The target is bacterial TsaB, the type 1 dimerization subunit of the tRNA (adenosine(37)-N6)-threonylcarbamoyltransferase complex.

Target sequence: MFLFINTSENKKLTAALVSDKRAVLDKINLEINQNHSEKLLPAVEKILKRNKIVLKDLAGVGVAAGPGSFTGVRVGVAATNALGFALDIPVVGVKCEKGKNLIREAFGNFEAGKFSRPAMPVYKI

Starting minibinder: GESERERRRRLARRLRDDFQRRLAAIIEEFESAPDLDSEEVQFEFDRKLDEALADYFRKVAKLQQ

Predicted structure:
């Protein structure tokens, strides 16, 4: 299982779960108001619980590395790096660009062994 | 069993709630800083986030064992 986190937008938070067959099994999109820190961990807990998996079932974690929300990107990147460290699993950061399928790119890099450690936020362009 | 899994989930939620107060304090401290563009302020914020989140996920993973 591969977890993807996107906290790069001020008004939206995404958590997604991707199978080893490249299928997005589940996705949570939350409307937020710059309160990423309050919403991220509950969202991660919720997507794992409703798919009946635990943290140890994760094989990798991906994150939208920005550019985007200053605090939001940092919280997401920190959470992804913390998961990678705590579980001893690879992490992948992907740059946010309009029209880009961030989940597919993150999972593609994960499958190809293209890890970025630590994941680094991309601030203002 | 299922009841033990449910008990671990309840304990994990309690751990998450306590941790979320810690996280809110870290973010409030950062957002109250006089110069958010300061490299020192940003480094300290990132360091505190990394430490708190790593501690949280380590505890949750251990609870789910």
């Amino acid at each position: 299982m591969f977890l993807f986190i996107n906290t790069s937008e001020n008004k939206k938070l995404t958590a997604a779960l991707v199978s080893d067959k490249r299928a997005v099994l589940d996705k949570i999109n939350l409307e937020i108001n710059q309160n990423h820190s309050e919403k991220l961990l509950p969202a991660v807990e919720k997507i794992l619980k409703r798919n009946k998996i635990v943290l140890k079932d994760l094989a990798g974690v991906g994150v939208a590395a920005g550019p985007g929300s200053f605090t939001g990107v940092r919280v997401g990147v920190a959470a992804t790096n913390a998961l990678g460290f705590a579980l001893d699993i690879p992490v992948v950061g992907v740059k946010c660009e309009k029209g880009k399928n961030l989940i597919r790119e993150a999972f593609g890099n994960f499958e190809a062994g293209k890890f970025s450690r630590p994941a680094m936020p991309v601030y203002k362009i | 069993g299922e009841s033990e899994r449910e008990r671990r989930r309840r304990l994990a939620r309690r751990l998450r709630d306590d941790f979320q107060r810690r996280l809110a304090a870290i973010i409030e401290e950062f957002e109250s800083a006089p110069d958010l563009d300061s490299e020192e302020v940003q480094f300290e914020f990132d360091r505190k986030l990394d430490e708190a989140l790593a501690d949280y996920f380590r505890k949750v993973a251990k609870l789910q064992q």

Every structure here, and every gain, loss or tie, is a computational estimate rather than a measurement.

## Leucine 23 to methionine

Introduced into the starting design, leucine 23 to methionine produces no net change in predicted binding. Either side chain rests against the target's Ser37 from the binder's first helix, so the two greasy residues seem to do the same job. Leucine stays.

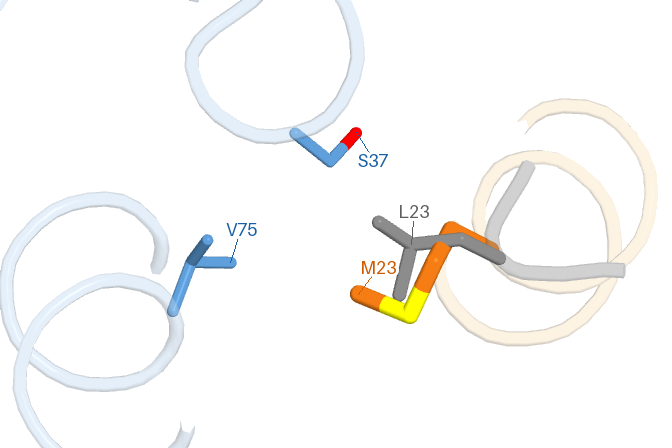
Leucine 23 (gray) to methionine (orange), with the target's Ser37 and Val75 in blue. In every panel, a dashed line is a polar contact in that particular model; the description keeps to bonds found in a majority of the models.

## Positions 13 and 53

The mutant combining arginine 13 to valine and leucine 53 to glutamate is a weaker predicted binder than the starting design. Binder Arg13 had no consistent contact, while Leu53, on the second helix, nestled against the target's Leu41, Ala78 and Ala79. Burying a charge there is probably costly, but the mutant cannot be placed reliably, and neither mutation is isolated.

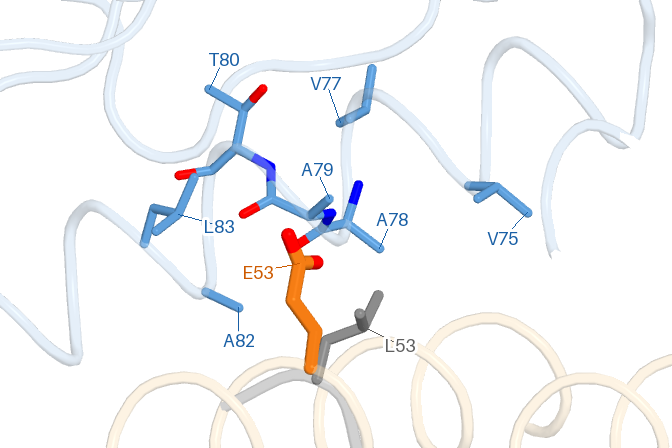
Leucine 53 to glutamate, overlaid on the earlier pose, near the target's Val75, Ala78 and Ala79.

## Phenylalanine 19 to asparagine

The way I see it, phenylalanine 19 to asparagine is a large gain for predicted binding. Both residues touch the target's Leu41 from the first helix, so local contacts don't explain it. The binder may settle differently: its Ile27 and Glu31 now reach target Thr71, and its Leu36 replaces Phe30 against target Phe70. This becomes the best design so far.

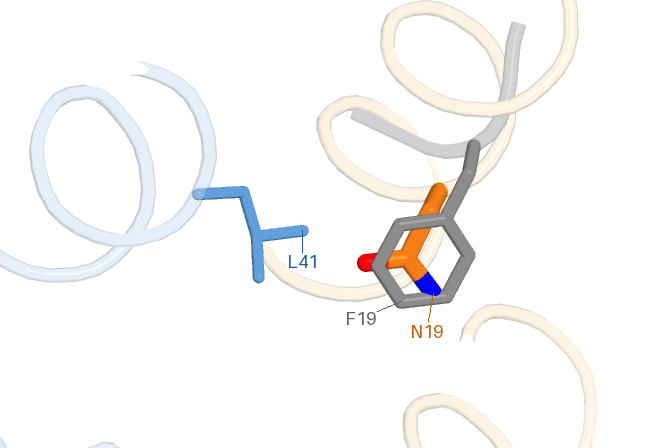
Phenylalanine 19 to asparagine beside the target's Leu41.

## Leucine 53 to isoleucine

Introduced into the best design so far, leucine 53 to isoleucine produces a large loss in predicted binding. The side chain keeps the target's Ala78 and Ala79 but trades Leu41 for Ala82. Isoleucine branches closer to the backbone, which suggests that shape matters here as well as greasiness.

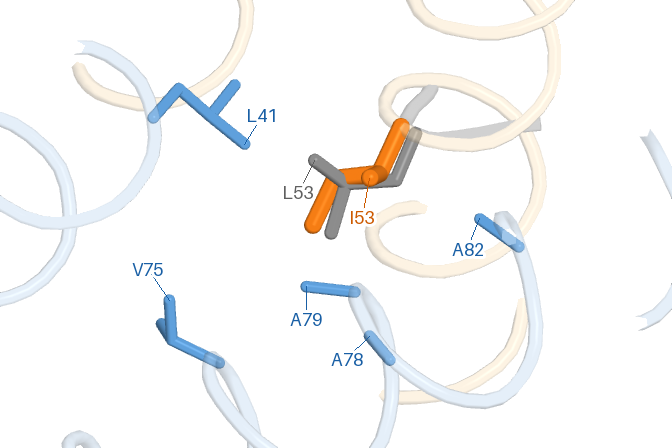
Leucine 53 to isoleucine among the target's Leu41, Ala78, Ala79 and Ala82.

## Phenylalanine 57 to leucine

The phenylalanine 57 to leucine mutant, set against the best design so far, is a much weaker predicted binder. From the second helix, the ring spanned the target's Leu41, Leu55, Ala79, Ala82 and Leu83. Leucine reaches only Ala82 and Leu83, probably leaving this hydrophobic patch underfilled.

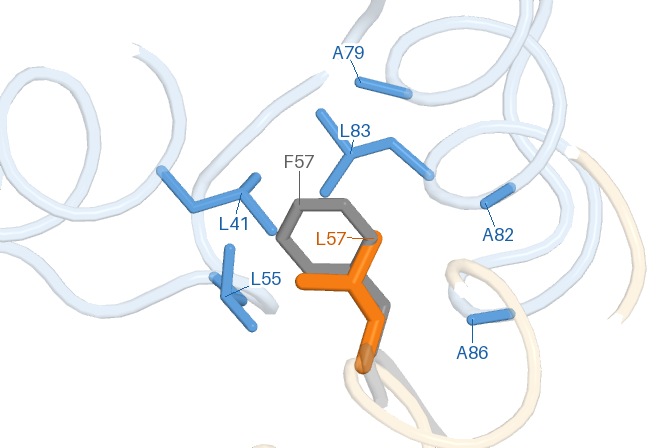
Phenylalanine 57 to leucine among the target's Leu41, Leu55, Ala79, Ala82 and Leu83.

## Positions 9, 31 and 64

I read arginine 9 to glutamate, glutamate 31 to leucine and glutamine 64 to glutamate together as a loss for predicted binding. Binder Glu9 removes a like-charge pairing with target Lys49, and Glu64 keeps the hydrogen bond to the backbone of target Leu55. Binder Leu31, however, cannot hydrogen-bond to target Thr71, and nearby packing shifts. That may be the cost, though no mutation can be singled out.

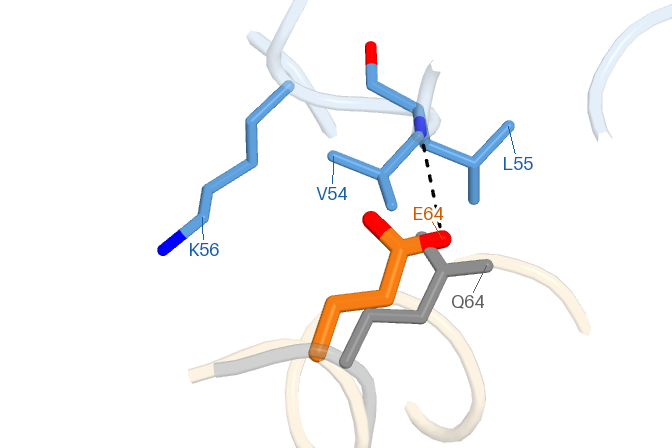
Glutamine 64 to glutamate beside the target's Val54, Leu55 and Lys56.

## Positions 53 and 61

Introduced into the best design so far, leucine 53 to phenylalanine and alanine 61 to isoleucine produce a large gain in predicted binding. The ring keeps leucine's partners and adds the target's Val75. Farther along the second helix, where alanine only grazed the surface, isoleucine meets the target's Leu55, Lys56, Ala86 and Leu87. Both plausibly fill hydrophobic space, and both carry forward.

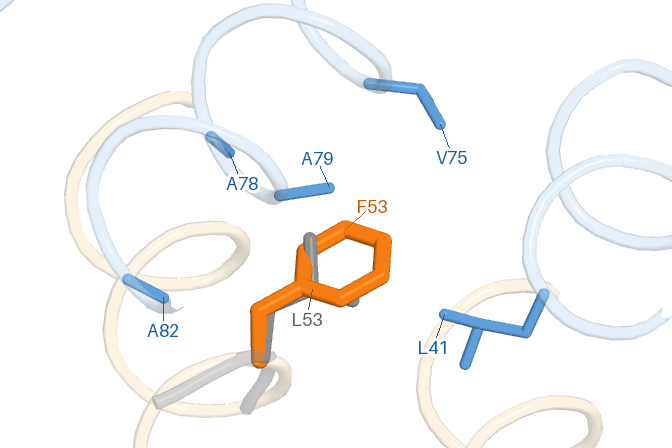
Leucine 53 to phenylalanine among the target's Leu41, Val75, Ala78 and Ala79.

## Positions 16, 53 and 61

The mutant with arginine 16 to lysine, phenylalanine 53 to tyrosine and isoleucine 61 to alanine is a weaker predicted binder than the best design so far. Lysine keeps the salt bridge to target Glu45 but loses target Pro42, while tyrosine keeps the ring's contacts. Alanine gives up nearly all of isoleucine's packing, making it a likely contributor.

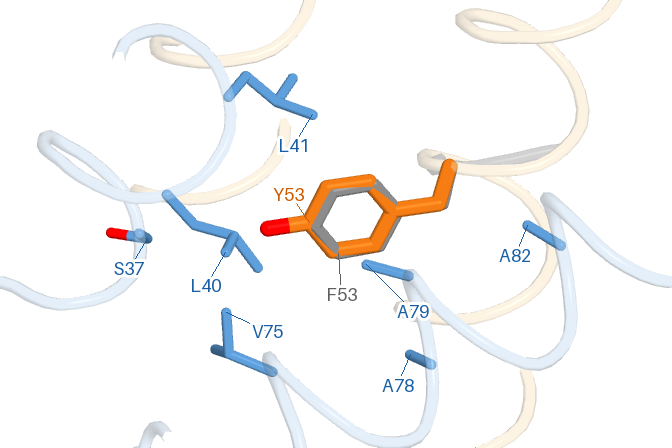
Phenylalanine 53 to tyrosine among the target's Leu41, Val75, Ala78 and Ala79.

## Phenylalanine 53 to tyrosine

On its own, phenylalanine 53 to tyrosine looks to me like a non-event for predicted binding. Both rings cover the target's Leu41, Val75, Ala78 and Ala79, so the hydroxyl seems tolerated. That points to binder positions 16 or 61 for the previous loss. Phenylalanine stays.

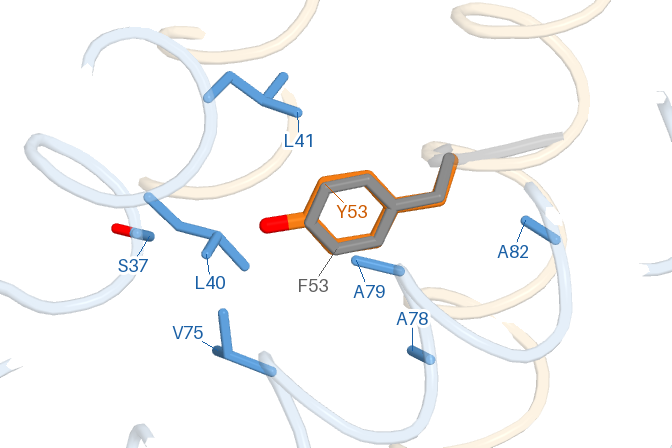
Phenylalanine 53 to tyrosine, with the target's Ser37, Leu40, Leu41 and Val75.

## Position 57 alongside Phe53

Introduced into the best design so far, now carrying Phe53 and Ile61, phenylalanine 57 to leucine produces a large loss in predicted binding. Again only the target's Ala82 and Leu83 remain within reach, and binder Ile61 slips off target Leu55. Bigger neighbors apparently cannot stand in for this ring.

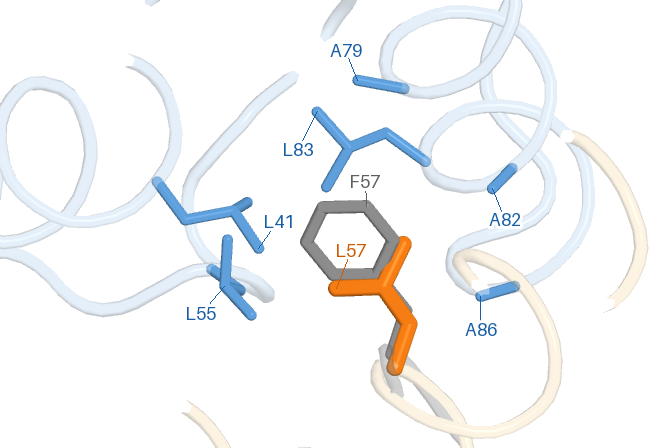
Phenylalanine 57 to leucine, with the target's Leu41, Leu55, Ala82 and Leu83.

## Phenylalanine 53 to histidine

Set against the best design so far, the phenylalanine 53 to histidine mutant is a much weaker predicted binder. Histidine keeps the target's Leu41, Ala78 and Ala79 but loses Val75. Since tyrosine is tolerated, the likely problem is a smaller ring that puts polar nitrogens directly against a greasy surface.

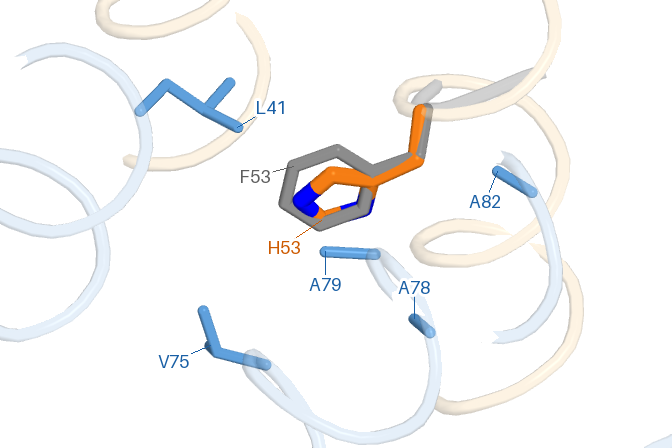
Phenylalanine 53 to histidine among the target's Leu41, Val75, Ala78 and Ala79.

## Positions 42, 50 and 60

As I see it, glutamine 42 to isoleucine, aspartate 50 to valine and valine 60 to leucine are jointly a gain for predicted binding. Isoleucine stays on target Phe70 but forfeits a hydrogen bond to target Arg74. Binder Val50 and Leu60 turn glancing touches into packing against the target's Ala78 and Leu55, respectively. A greasier second helix seems to suit this surface, and all three mutations carry forward.

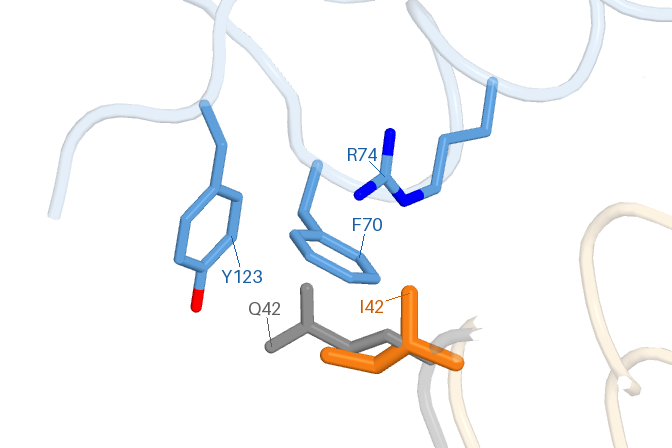
Glutamine 42 to isoleucine near the target's Phe70, Arg74 and Tyr123.

## Arginine 9 to glutamate

Added to the best design so far, arginine 9 to glutamate produces no net change in predicted binding. Arginine only brushed the target's Lys49 from the first helix, whereas glutamate forms a salt bridge with it. Competition from water may leave that pairing worth little. Arginine stays.

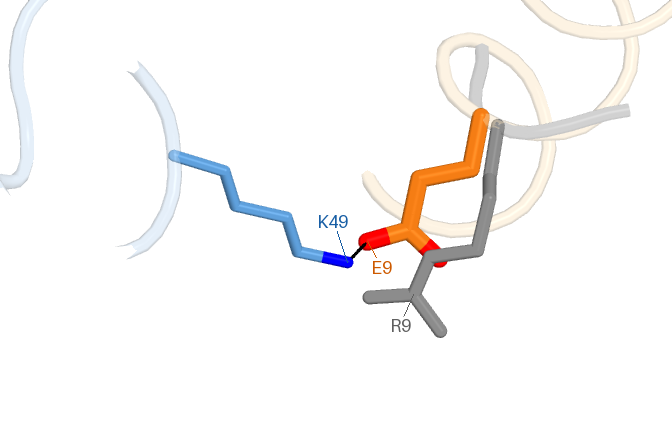
Arginine 9 to glutamate beside the target's Lys49.

## Positions 27, 37 and 46

The mutant with isoleucine 27 to valine, aspartate 37 to isoleucine and aspartate 46 to tryptophan is a much weaker predicted binder than the best design so far. Valine still meets target Thr71, and binder loop position 37 has no lasting contact either way. Tryptophan adds the target's Val77, Ala78, Met120 and Pro121 but sacrifices the salt bridge to Arg74, possibly a poor trade.

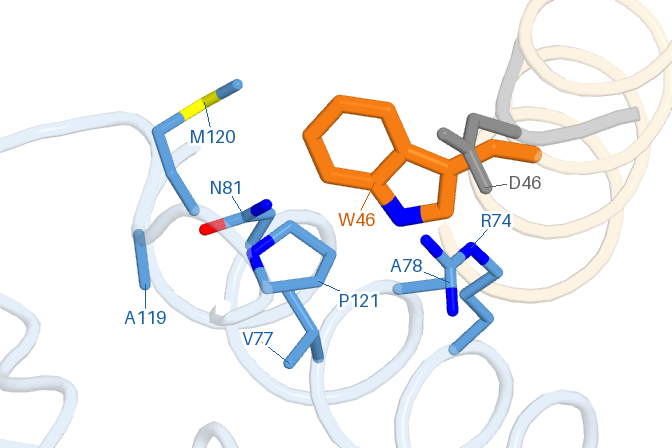
Aspartate 46 to tryptophan among the target's Arg74, Val77, Met120 and Pro121.

## Positions 19, 43 and 54

To my eye, asparagine 19 to histidine, phenylalanine 43 to alanine and alanine 54 to isoleucine add up to a non-event for predicted binding. Histidine keeps target Leu41, and binder position 43 stays off the interface. Isoleucine packs against the target's Ala82 and Phe85, but any benefit is apparently small or offset. None is kept.

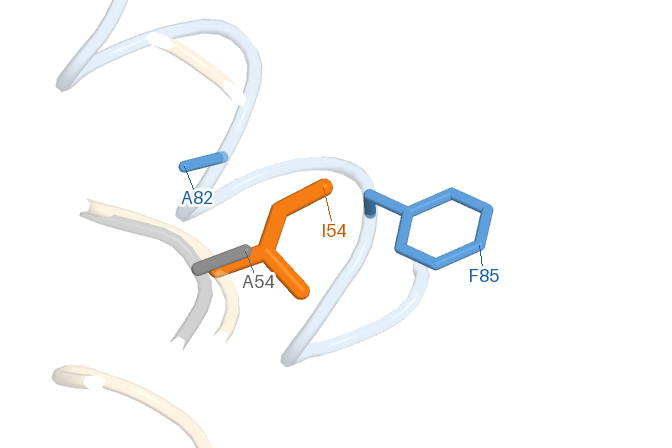
Alanine 54 to isoleucine beside the target's Ala82 and Phe85.

## Positions 23 and 49

Introduced into the best design so far, leucine 23 to tyrosine and leucine 49 to methionine produce a large loss in predicted binding. Tyrosine adds a hydrogen bond to the backbone of target Ser37 and reaches target Leu41, but methionine loses leucine's snug fit against the target's Arg74 and Ala78. Either that loosening or tyrosine's bulk could be responsible.

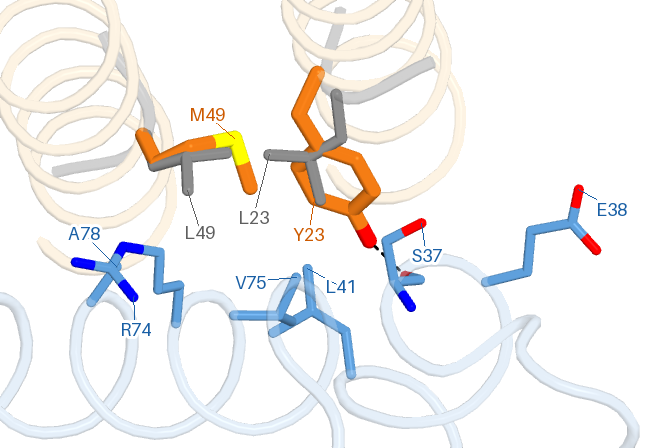
Leucine 23 to tyrosine and leucine 49 to methionine, with the target's Ser37, Leu41, Arg74 and Ala78.

## Positions 45 and 57

Set against the best design so far, the mutant with phenylalanine 45 to histidine and phenylalanine 57 to tyrosine is a much weaker predicted binder. Histidine stays against target Arg74 and adds a hydrogen bond, while tyrosine trades the target's Ala79 for Leu55. Both add polarity, which may be costly to bury, but their effects cannot be separated.

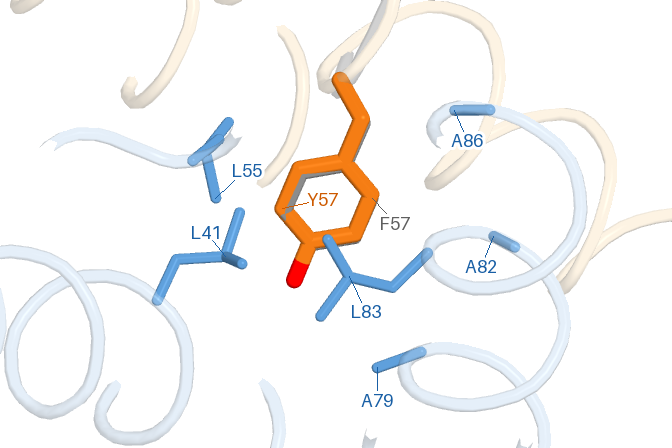
Phenylalanine 57 to tyrosine among the target's Leu41, Leu55, Ala79 and Leu83.

## Positions 20 and 27

I see glutamine 20 to leucine with isoleucine 27 to asparagine as a loss for predicted binding. On the first helix, leucine keeps the target's Glu38 and adds Pro42. Asparagine exchanges packing against target Thr71 for a hydrogen bond to target Ser37, which may not repay the lost contact.

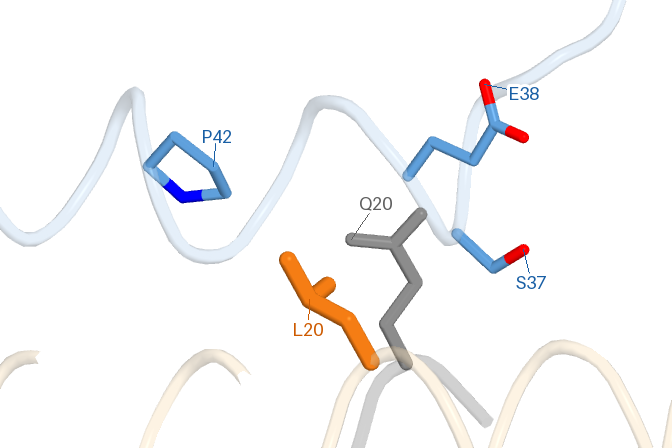
Glutamine 20 to leucine near the target's Ser37, Glu38 and Pro42.

## Positions 27, 46 and 64

Introduced into the best design so far, isoleucine 27 to lysine, aspartate 46 to glutamate and glutamine 64 to lysine produce a loss in predicted binding. Glutamate preserves the salt bridge to target Arg74, so suspicion falls on the lysines. Binder Lys27 leaves target Thr71, and Lys64 gives up both the target's Val54 and the backbone hydrogen bond to Leu55.

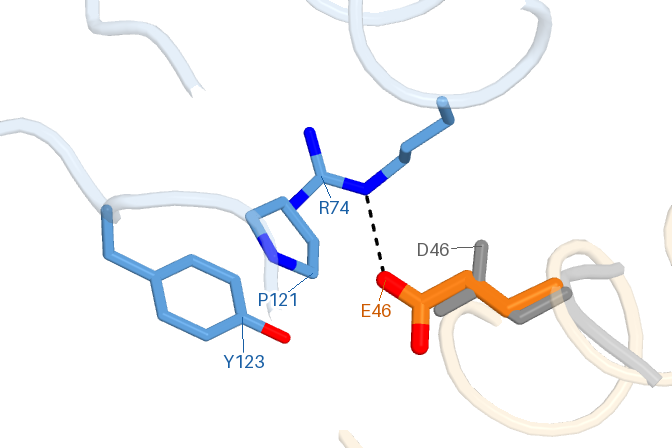
Aspartate 46 to glutamate near the target's Arg74, Pro121 and Tyr123.

## What TsaB wants from a binder

The best design overall carries Asn19, Ile42, Val50, Phe53, Leu60 and Ile61, and is predicted to bind far better than the starting design.

Final sequence: GESERERRRRLARRLRDDNQRRLAAIIEEFESAPDLDSEEVIFEFDRKLVEAFADYFRKLIKLQQ

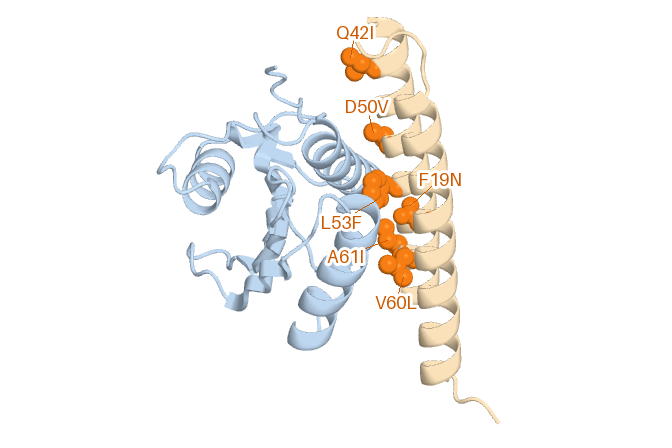
The final complex, with the target pale blue, the binder pale orange and side chains that differ from the start as orange spheres.

The predictions favor a hydrophobic second helix laid across the target's Leu41, Leu55 and the helical face from Val75 to Leu87. The clearest preferences are phenylalanine at binder position 57 and phenylalanine or tyrosine at 53. Aliphatic side chains at 42, 50, 60 and 61 appear helpful, though their gains come only in combinations. On the first helix, asparagine is strongly favored over phenylalanine at 19.

Combined mutations also suggest keeping the binder's Leu23, Ile27, Phe45 and Leu49, along with its polar links: Arg16 to target Glu45, Asp46 to target Arg74, and Gln64 to the backbone of target Leu55.

The predictions disfavor leucine at binder position 57, and isoleucine, histidine or probably a charge at 53. Extra contacts alone are a poor guide, since a new salt bridge can change nothing and mutants with new hydrogen bonds can still fare worse.